Mutating an antibody against a monooxygenase

The target is antibiotic biosynthesis monooxygenase from Ktedonobacterales: MIIVVFKHRPRAGVNLQEYDQFIKDLYLLGKQIPGFLSVSEYSAENGDRVAIEHFATMQALEQWRAFPEHIRMIQLGWERFYGSYTAQVCTTVSSVSWSVDSPVVKEEKG

Starting antibody Fv, with heavy chain (HC) and light chain (LC) each numbered sequentially: VH: QVQLQESGPGLVAPSQSLSITCTVSGFSLTEYDVNWVRQPPGKGLEWLGMITPSGTTYYNSALKSRLSISKDNSKSQVFLKMNSLHTDDTARYYCAREDWYKLDYWGQGTTVTVSS VL: DIVLTQSPASLSASVGETVTITCRASGNIAFALAWYQQKQGKSPQLLVYYIKKLADGVPSRFSGSGSGTQYSLKINSLQPDDFGSYYCQHLFNRPHTFGGGTKLEIK

Predicted complex (target, then binder):
Amino acid sequence: MIIVVFKHRPRAGVNLQEYDQFIKDLYLLGKQIPGFLSVSEYSAENGDRVAIEHFATMQALEQWRAFPEHIRMIQLGWERFYGSYTAQVCTTVSSVSWSVDSPVVKEEKG
Amino acid sequence: QVQLQESGPGLVAPSQSLSITCTVSGFSLTEYDVNWVRQPPGKGLEWLGMITPSGTTYYNSALKSRLSISKDNSKSQVFLKMNSLHTDDTARYYCAREDWYKLDYWGQGTTVTVSS
Amino acid sequence: DIVLTQSPASLSASVGETVTITCRASGNIAFALAWYQQKQGKSPQLLVYYIKKLADGVPSRFSGSGSGTQYSLKINSLQPDDFGSYYCQHLFNRPHTFGGGTKLEIK
């Protein structure tokens, strides 16, 4: 599992509705890549945005990076939308999950 | 300090095979693509192929049937093999690091002469 | 495959002149256009990337421009050290094709 942490900030003065549509279109495009598993988008009060992207393999990330339509979207982002961004490529060391809405009933079988 | 250095056979007979090793330092082959480029005497640059961090390879379509690129990440080495050599394969052979849509570091190149 | 057509193939100019080298792509390559300088007997060196970004240590008299399918490298106030060959390359898709080169000779 490959995780990409994409931190981004809109360009000063950009129309935020257009910015949000640009980001939505970017990730709709990503769905065409086999092994692009999911993306979650988060916003901070200061205007910063974070996308957490999951890829099944490094090969899937390589395909996304090389996808011509993605490259064109990167150029559009540089020209019109991004104020700044960083992207960090990570691997999962361990995972744990919990939810209050699904209380765990342990069932042991011998 | 990023460095790439090619090592090859120098002189090779026609119909034989060429093997060139690119030894890299200052970066990991698990993070960067490596490209192969050749230049015949007095002529321009010709892209031969590349290998990605995951080990996926891509080749010049005209040469694909004769080319093989591989690597050993632990030895920091990338390998180029070309079969069925012709005198037209005489060239200086380079390896170069690819960093996000640019070849930012190049080796010094190694000259291979295909002659009987 | 995307073909890069580079012109002129060769050119002679005097020190202090301004020269322009062009690179035409057979398809849209977005921002994925780089320029390399190769001095006689040496390896190519990255000069410009992303159409117009100068590599570290490259003098500001070099500039890149273009969009879509038409790109240019401009050298202002030509210096003796600028003698050599220049190549454009796209890295938009594979193969990462080079232009045919431009040999710049200083009179």

All structures here are computed, and every effect on binding is a prediction drawn from them rather than a measurement.

1. Q: What follows from HC P to N at position 53 and HC Y to E at position 101? A: Predicted binding is much weaker, and the starting design remains the incumbent. In CDR-H3, Y101 hydrogen-bonds to the backbone of target R65 and rests against target I71, while P53 in CDR-H2 only grazes target E62. The mutant cannot be placed reliably. Exchanging a ring for a charge beside isoleucine is a plausible cause, though losing proline may also loosen its loop.

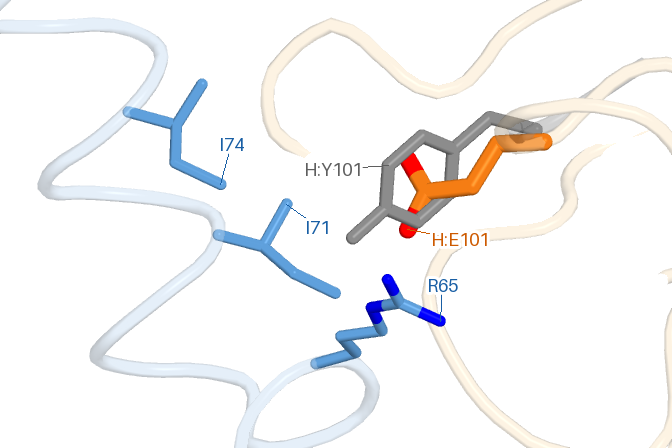
HC Y to E at position 101 near target R65, I71 and I74, with the old side chain gray, the new one orange and target residues blue. Each close-up shows one of several predicted models, with close polar atoms joined by dashes; the text counts only contacts that most of the models share.

2. Q: How do HC Y to L at position 32 and LC F to Y at position 92 fare? A: Predicted binding is about the same, so neither is kept. HC position 32, in CDR-H1, makes no lasting contact either way. In CDR-L3, Y92 preserves phenylalanine's packing against target P68, I71 and R72 and adds a hydrogen bond to R72, without evident benefit.

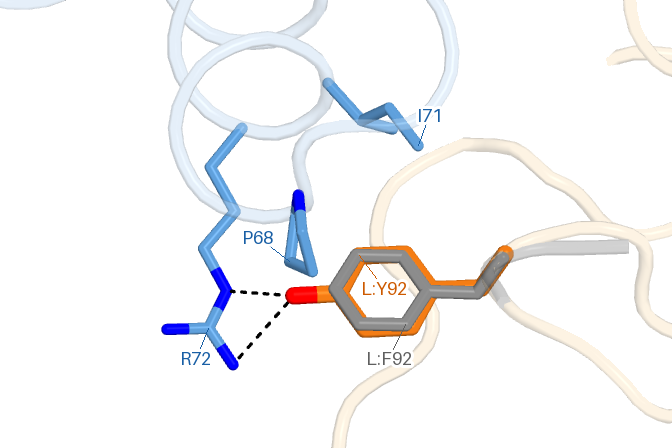
LC F to Y at position 92, with target P68, I71 and R72.

3. Q: What about HC W to G at position 100 with LC F to L at position 92? A: The pair is expected to hurt badly and is dropped. W100 in CDR-H3 lies against target R65, and LC F92 covers target P68, I71 and R72. Removing both rings probably sacrifices too much packing surface, and no dependable pose emerges.

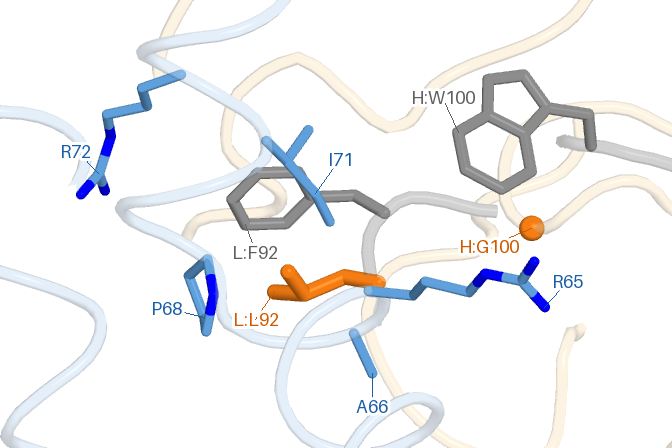
LC F to L at position 92 and HC W to G at position 100, with target R65, A66, P68, I71 and R72.

4. Q: What comes of HC W to Y at position 100 and LC N to E at position 93? A: Predicted binding is stronger, making this the incumbent. Y100 gives up tryptophan's packing on target R65 and only brushes target I74, W78 and Y85. In CDR-L3, E93 skims target P68, where asparagine had no steady contact. Such light touches do not explain the gain.

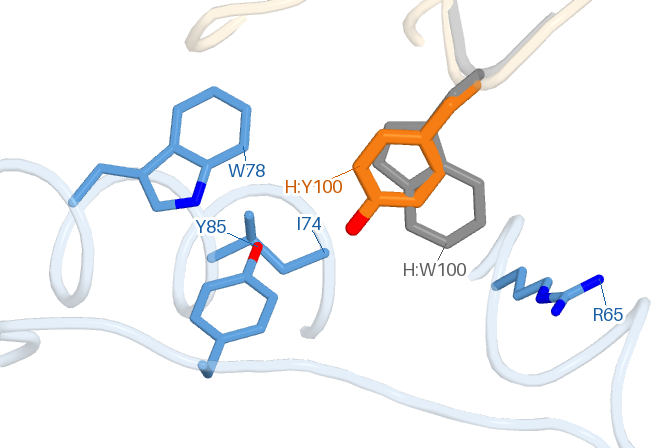
HC W to Y at position 100, with target R65, I74, W78 and Y85.

5. Q: What is the effect of LC A to V at position 32 and LC L to F at position 91? A: Together they are expected to help, and both join the incumbent. Neither original residue held a contact. Now V32 in CDR-L1 packs against target I71, and F91 in CDR-L3 just reaches it. HC Y100 also settles against target R65 and hydrogen-bonds to it. The larger nonpolar side chains may fill space around I71, though their contributions cannot be separated.

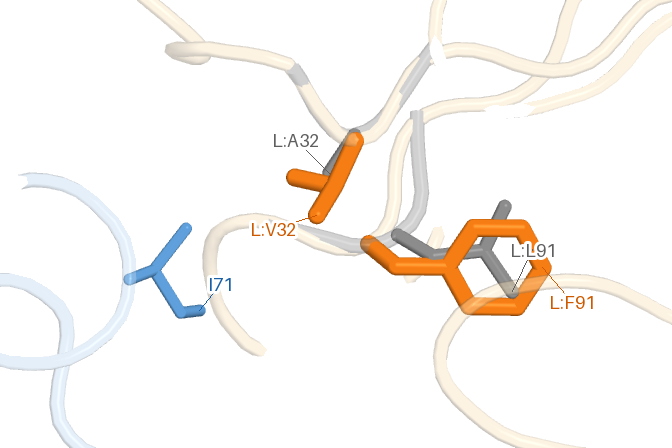
LC A to V at position 32 and L to F at position 91, with target I71.

6. Q: How does the design respond to HC S to N at position 54 and LC Y to W at position 50? A: Predicted binding is far weaker, so the incumbent stays. S54 in CDR-H2 sits against target Q59 and makes backbone and side-chain hydrogen bonds with target E62. Y50 in CDR-L2 leans on target W78. Either larger replacement could crowd its neighbors, but the mutant's placement is too uncertain to tell.

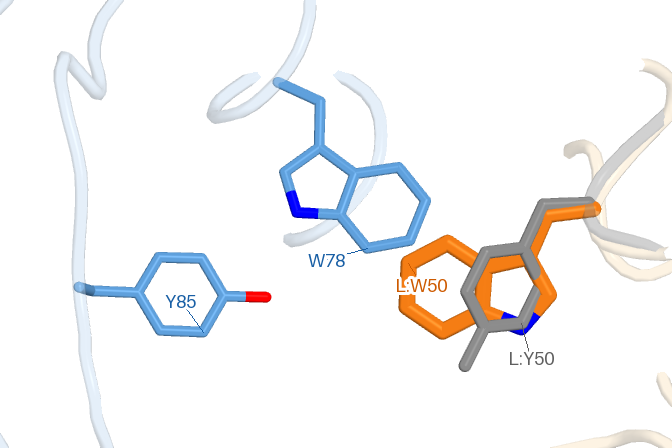
LC Y to W at position 50, with target W78 and Y85.

7. Q: What happens with HC Y to S at position 101 and LC F to N at position 31? A: This is expected to hurt severely and is set aside. F31 in CDR-L1 spans target I71, I74, Q75 and W78, a largely nonpolar helical patch, and HC Y101 also meets I71. Small polar residues probably cannot cover that surface, and no reliable complex is modeled.

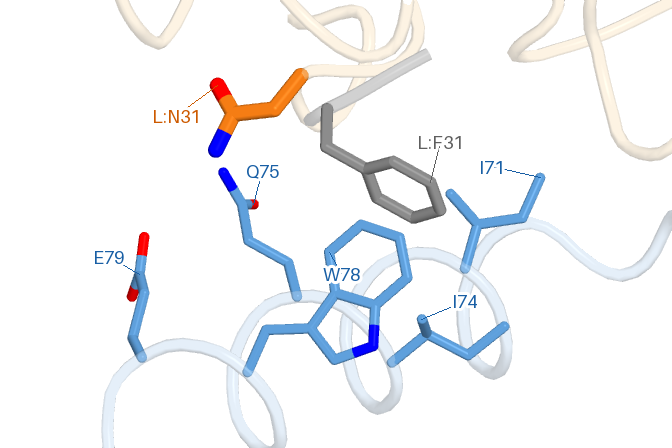
LC F to N at position 31, with target I71, I74, Q75, W78 and E79.

8. Q: And HC S to N at position 54 paired with HC Y to R at position 101? A: Much weaker binding is predicted, with no settled pose, and the incumbent stands. Asparagine may disturb serine's bonds to target E62. Arginine replaces the tyrosine that bonded to target R65's backbone, bringing like charges close together.

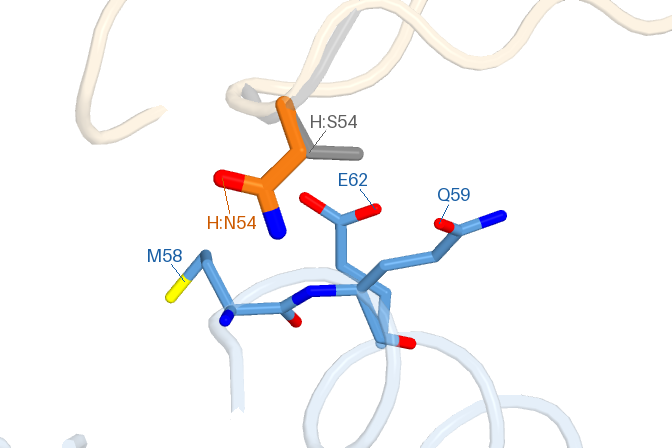
HC S to N at position 54, with target M58, Q59 and E62.

9. Q: Where do HC T to I at position 52 and HC Y to R at position 100 lead? A: They are expected to hurt greatly, and neither is retained. T52 in CDR-H2 touches and hydrogen-bonds to target E62, as Y100 does with target R65. Isoleucine lacks threonine's hydroxyl, and arginine could repel R65. Both explanations are inferences, since the mutant has no trustworthy pose.

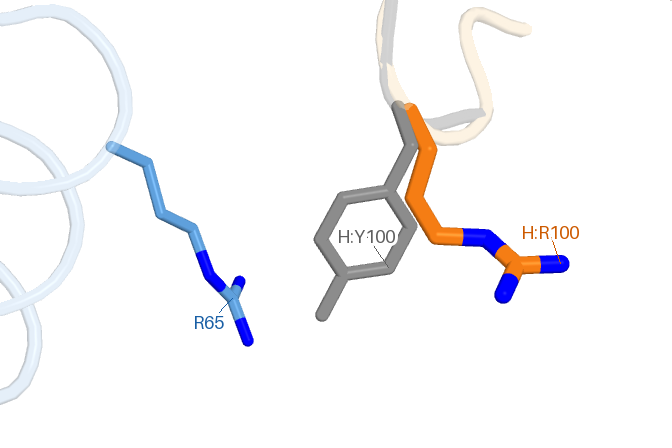
HC Y to R at position 100, with target R65.

10. Q: What do LC F to Y at position 31 and LC Y to K at position 50 do? A: Predicted binding becomes much weaker, leaving the incumbent unchanged. Both original rings press on target W78, and the mutant's position is unresolved. Lysine removes an aromatic partner, while tyrosine may push a hydroxyl into the patch that F31 covers.

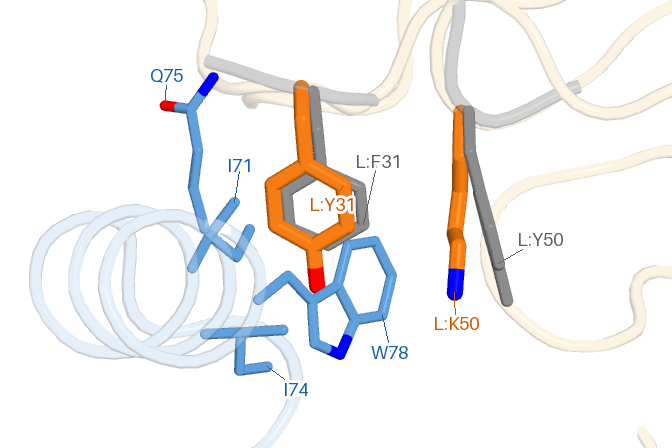
LC F to Y at position 31 and Y to K at position 50, with target I71, I74, Q75 and W78.

11. Q: How about HC Y to D at position 101 with LC A to M at position 30? A: The combination is expected to hurt badly and is discarded. Aspartate is probably too short and polar to replace tyrosine against target R65 and I71. A30 in CDR-L1 lightly touches target I71, R72 and Q75, where methionine may lack room. No clear pose survives.

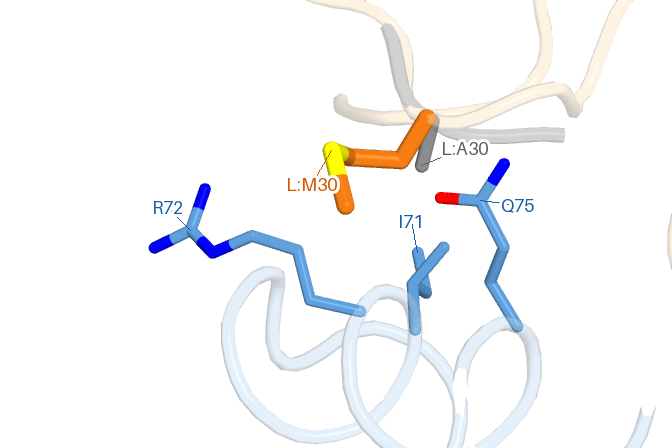
LC A to M at position 30, with target I71, R72 and Q75.

12. Q: What results from HC P to G at position 53 and HC S to R at position 54? A: Predicted binding is far weaker, and the incumbent holds. P53 grazes target M58 and E62, and S54 bonds to E62. Although arginine could pair with glutamate, no convincing pose appears. Its bulk, or glycine's flexibility, may upset the loop's close fit.

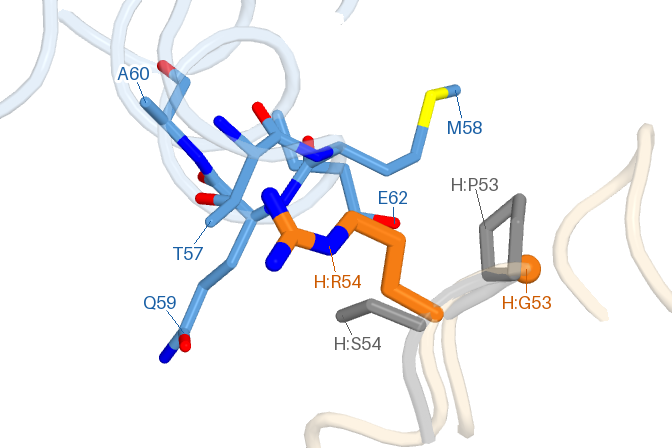
HC S to R at position 54 and P to G at position 53, with target T57, M58, Q59, A60 and E62.

13. Q: What is predicted for HC Y to A at position 101 and LC Y to R at position 50? A: Binding is much weaker in the model, so both are left behind. Alanine's side chain can neither hydrogen-bond to target R65 nor cover target I71 as tyrosine does. Arginine can stack on tryptophan, yet may suit target W78 less well than Y50. The mutant's pose is uncertain.

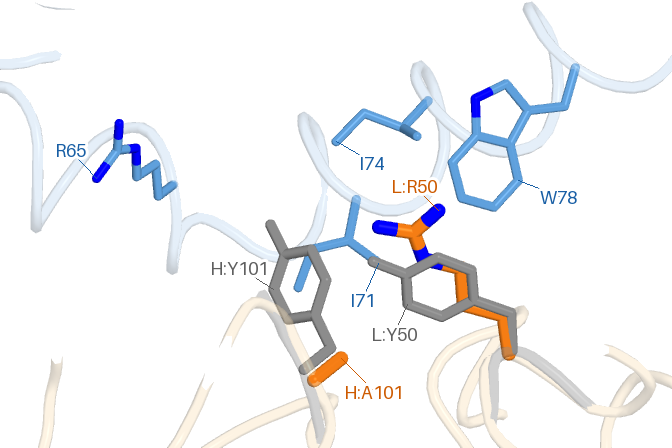
HC Y to A at position 101 and LC Y to R at position 50, with target R65, I71, I74 and W78.

14. Q: How do HC K to Y at position 102 and LC H to Y at position 96 perform? A: The pair is expected to help and enters the incumbent. HC position 102, in CDR-H3, has no steady target contact before or after. In CDR-L3, Y96 just touches target A66, where histidine made no lasting contact. That hardly explains the gain, so better support for the loops is only a possibility.

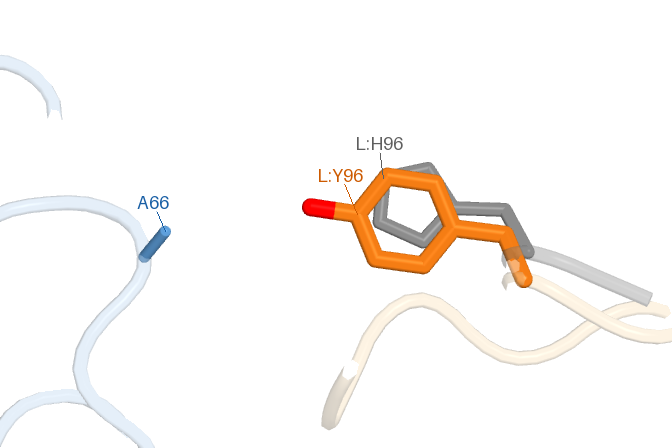
LC H to Y at position 96, with target A66.

15. Q: What follows HC Y to I at position 101 with LC F to Y at position 31? A: Predicted binding is much weaker, and the incumbent is retained. Isoleucine stays nonpolar beside target I71, but its side chain cannot hydrogen-bond to target R65. LC Y31 adds a hydroxyl where phenylalanine packed. Either could explain why no firm pose is found.

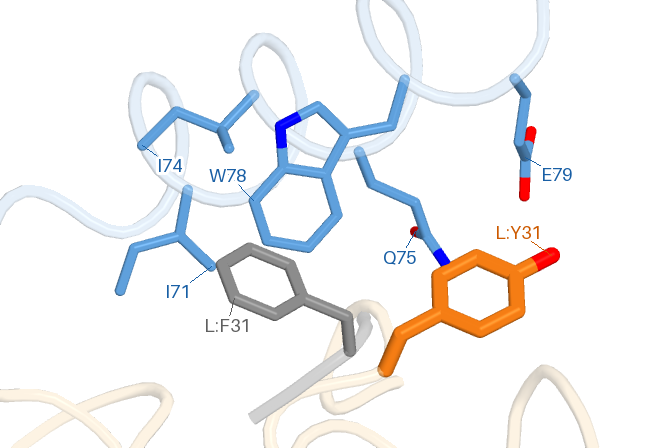
LC F to Y at position 31, with target I71, I74, Q75, W78 and E79.

16. Q: What if LC F to Y at position 31 accompanies LC F to Y at position 92? A: This is expected to hurt sharply and is not adopted. Both phenylalanines contact target I71, and the mutant cannot be placed confidently. Y92 was tolerated in trial 2, albeit in an earlier design, so suspicion falls on the hydroxyl at position 31.

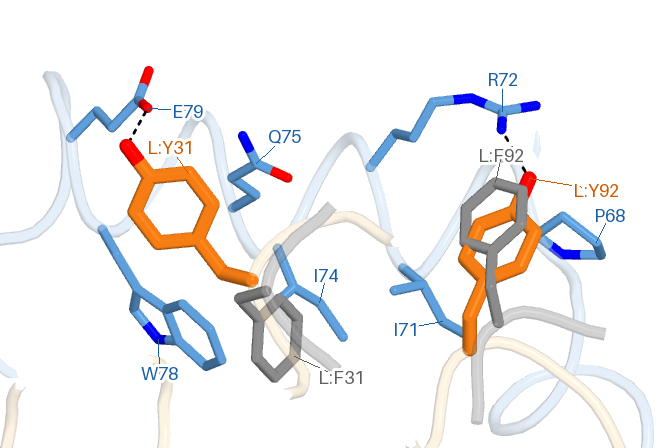
LC F to Y at positions 31 and 92, with target P68, I71, R72, I74, Q75, W78 and E79.

17. Q: What do HC Y to M at position 101 and LC F to V at position 31 bring? A: Predicted binding is far weaker, so the incumbent remains. M101 packs on target A66, abandoning tyrosine's contacts with target R65 and I71. V31 keeps target Q75 and W78 but loses I71 and I74. LC F92 also leaves I71. HC Y100 shifts its hydrogen bond to R65's backbone and reaches I74, while HC S54 gains target M58. These additions apparently cannot offset uncovering I71.

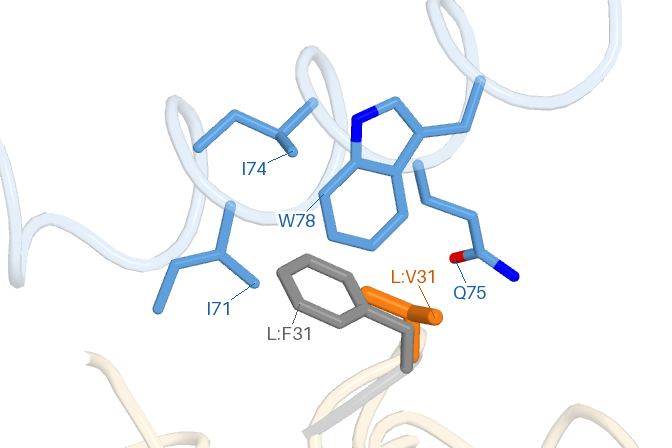
LC F to V at position 31, with target I71, I74, Q75 and W78.

The best design comes from trial 14, with much stronger predicted binding than the start. It carries HC Y100 and Y102, and LC V32, F91, E93 and Y96: VH: QVQLQESGPGLVAPSQSLSITCTVSGFSLTEYDVNWVRQPPGKGLEWLGMITPSGTTYYNSALKSRLSISKDNSKSQVFLKMNSLHTDDTARYYCAREDYYYLDYWGQGTTVTVSS VL: DIVLTQSPASLSASVGETVTITCRASGNIAFVLAWYQQKQGKSPQLLVYYIKKLADGVPSRFSGSGSGTQYSLKINSLQPDDFGSYYCQHFFERPYTFGGGTKLEIK

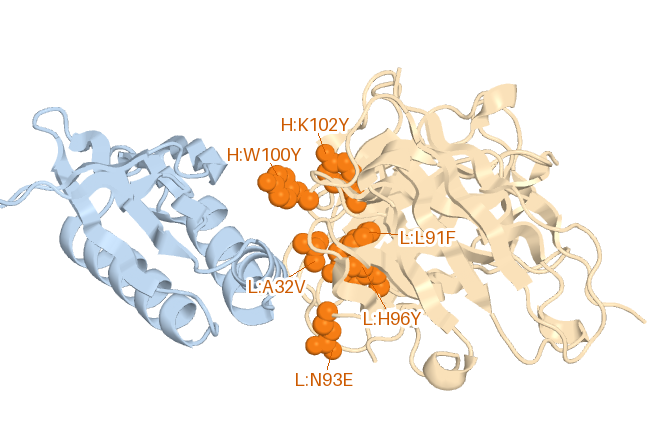
The final complex, with the target pale blue, the binder pale orange and side chains that differ from the start as orange spheres.

The predictions favor nonpolar cover for the target's helical surface around I71. LC F31 spans target I71, I74, Q75 and W78, with LC V32 on I71 and LC Y50 on W78. LC position 92 suits an aromatic ring over target P68, I71 and R72. Tyrosines at HC positions 100 and 101 combine packing with hydrogen bonds to target R65, while small hydroxyl-bearing HC T52, S54 and T56 bond to target E62 and Q59.

The predictions argue against replacing HC Y101, LC F31 or LC Y50, enlarging HC S54, or putting positive charge beside target R65. Because mutations came in pairs, these cautions rest on patterns rather than isolated effects. Each predicted gain left those residues intact and changed at least one position that previously had no steady target contact.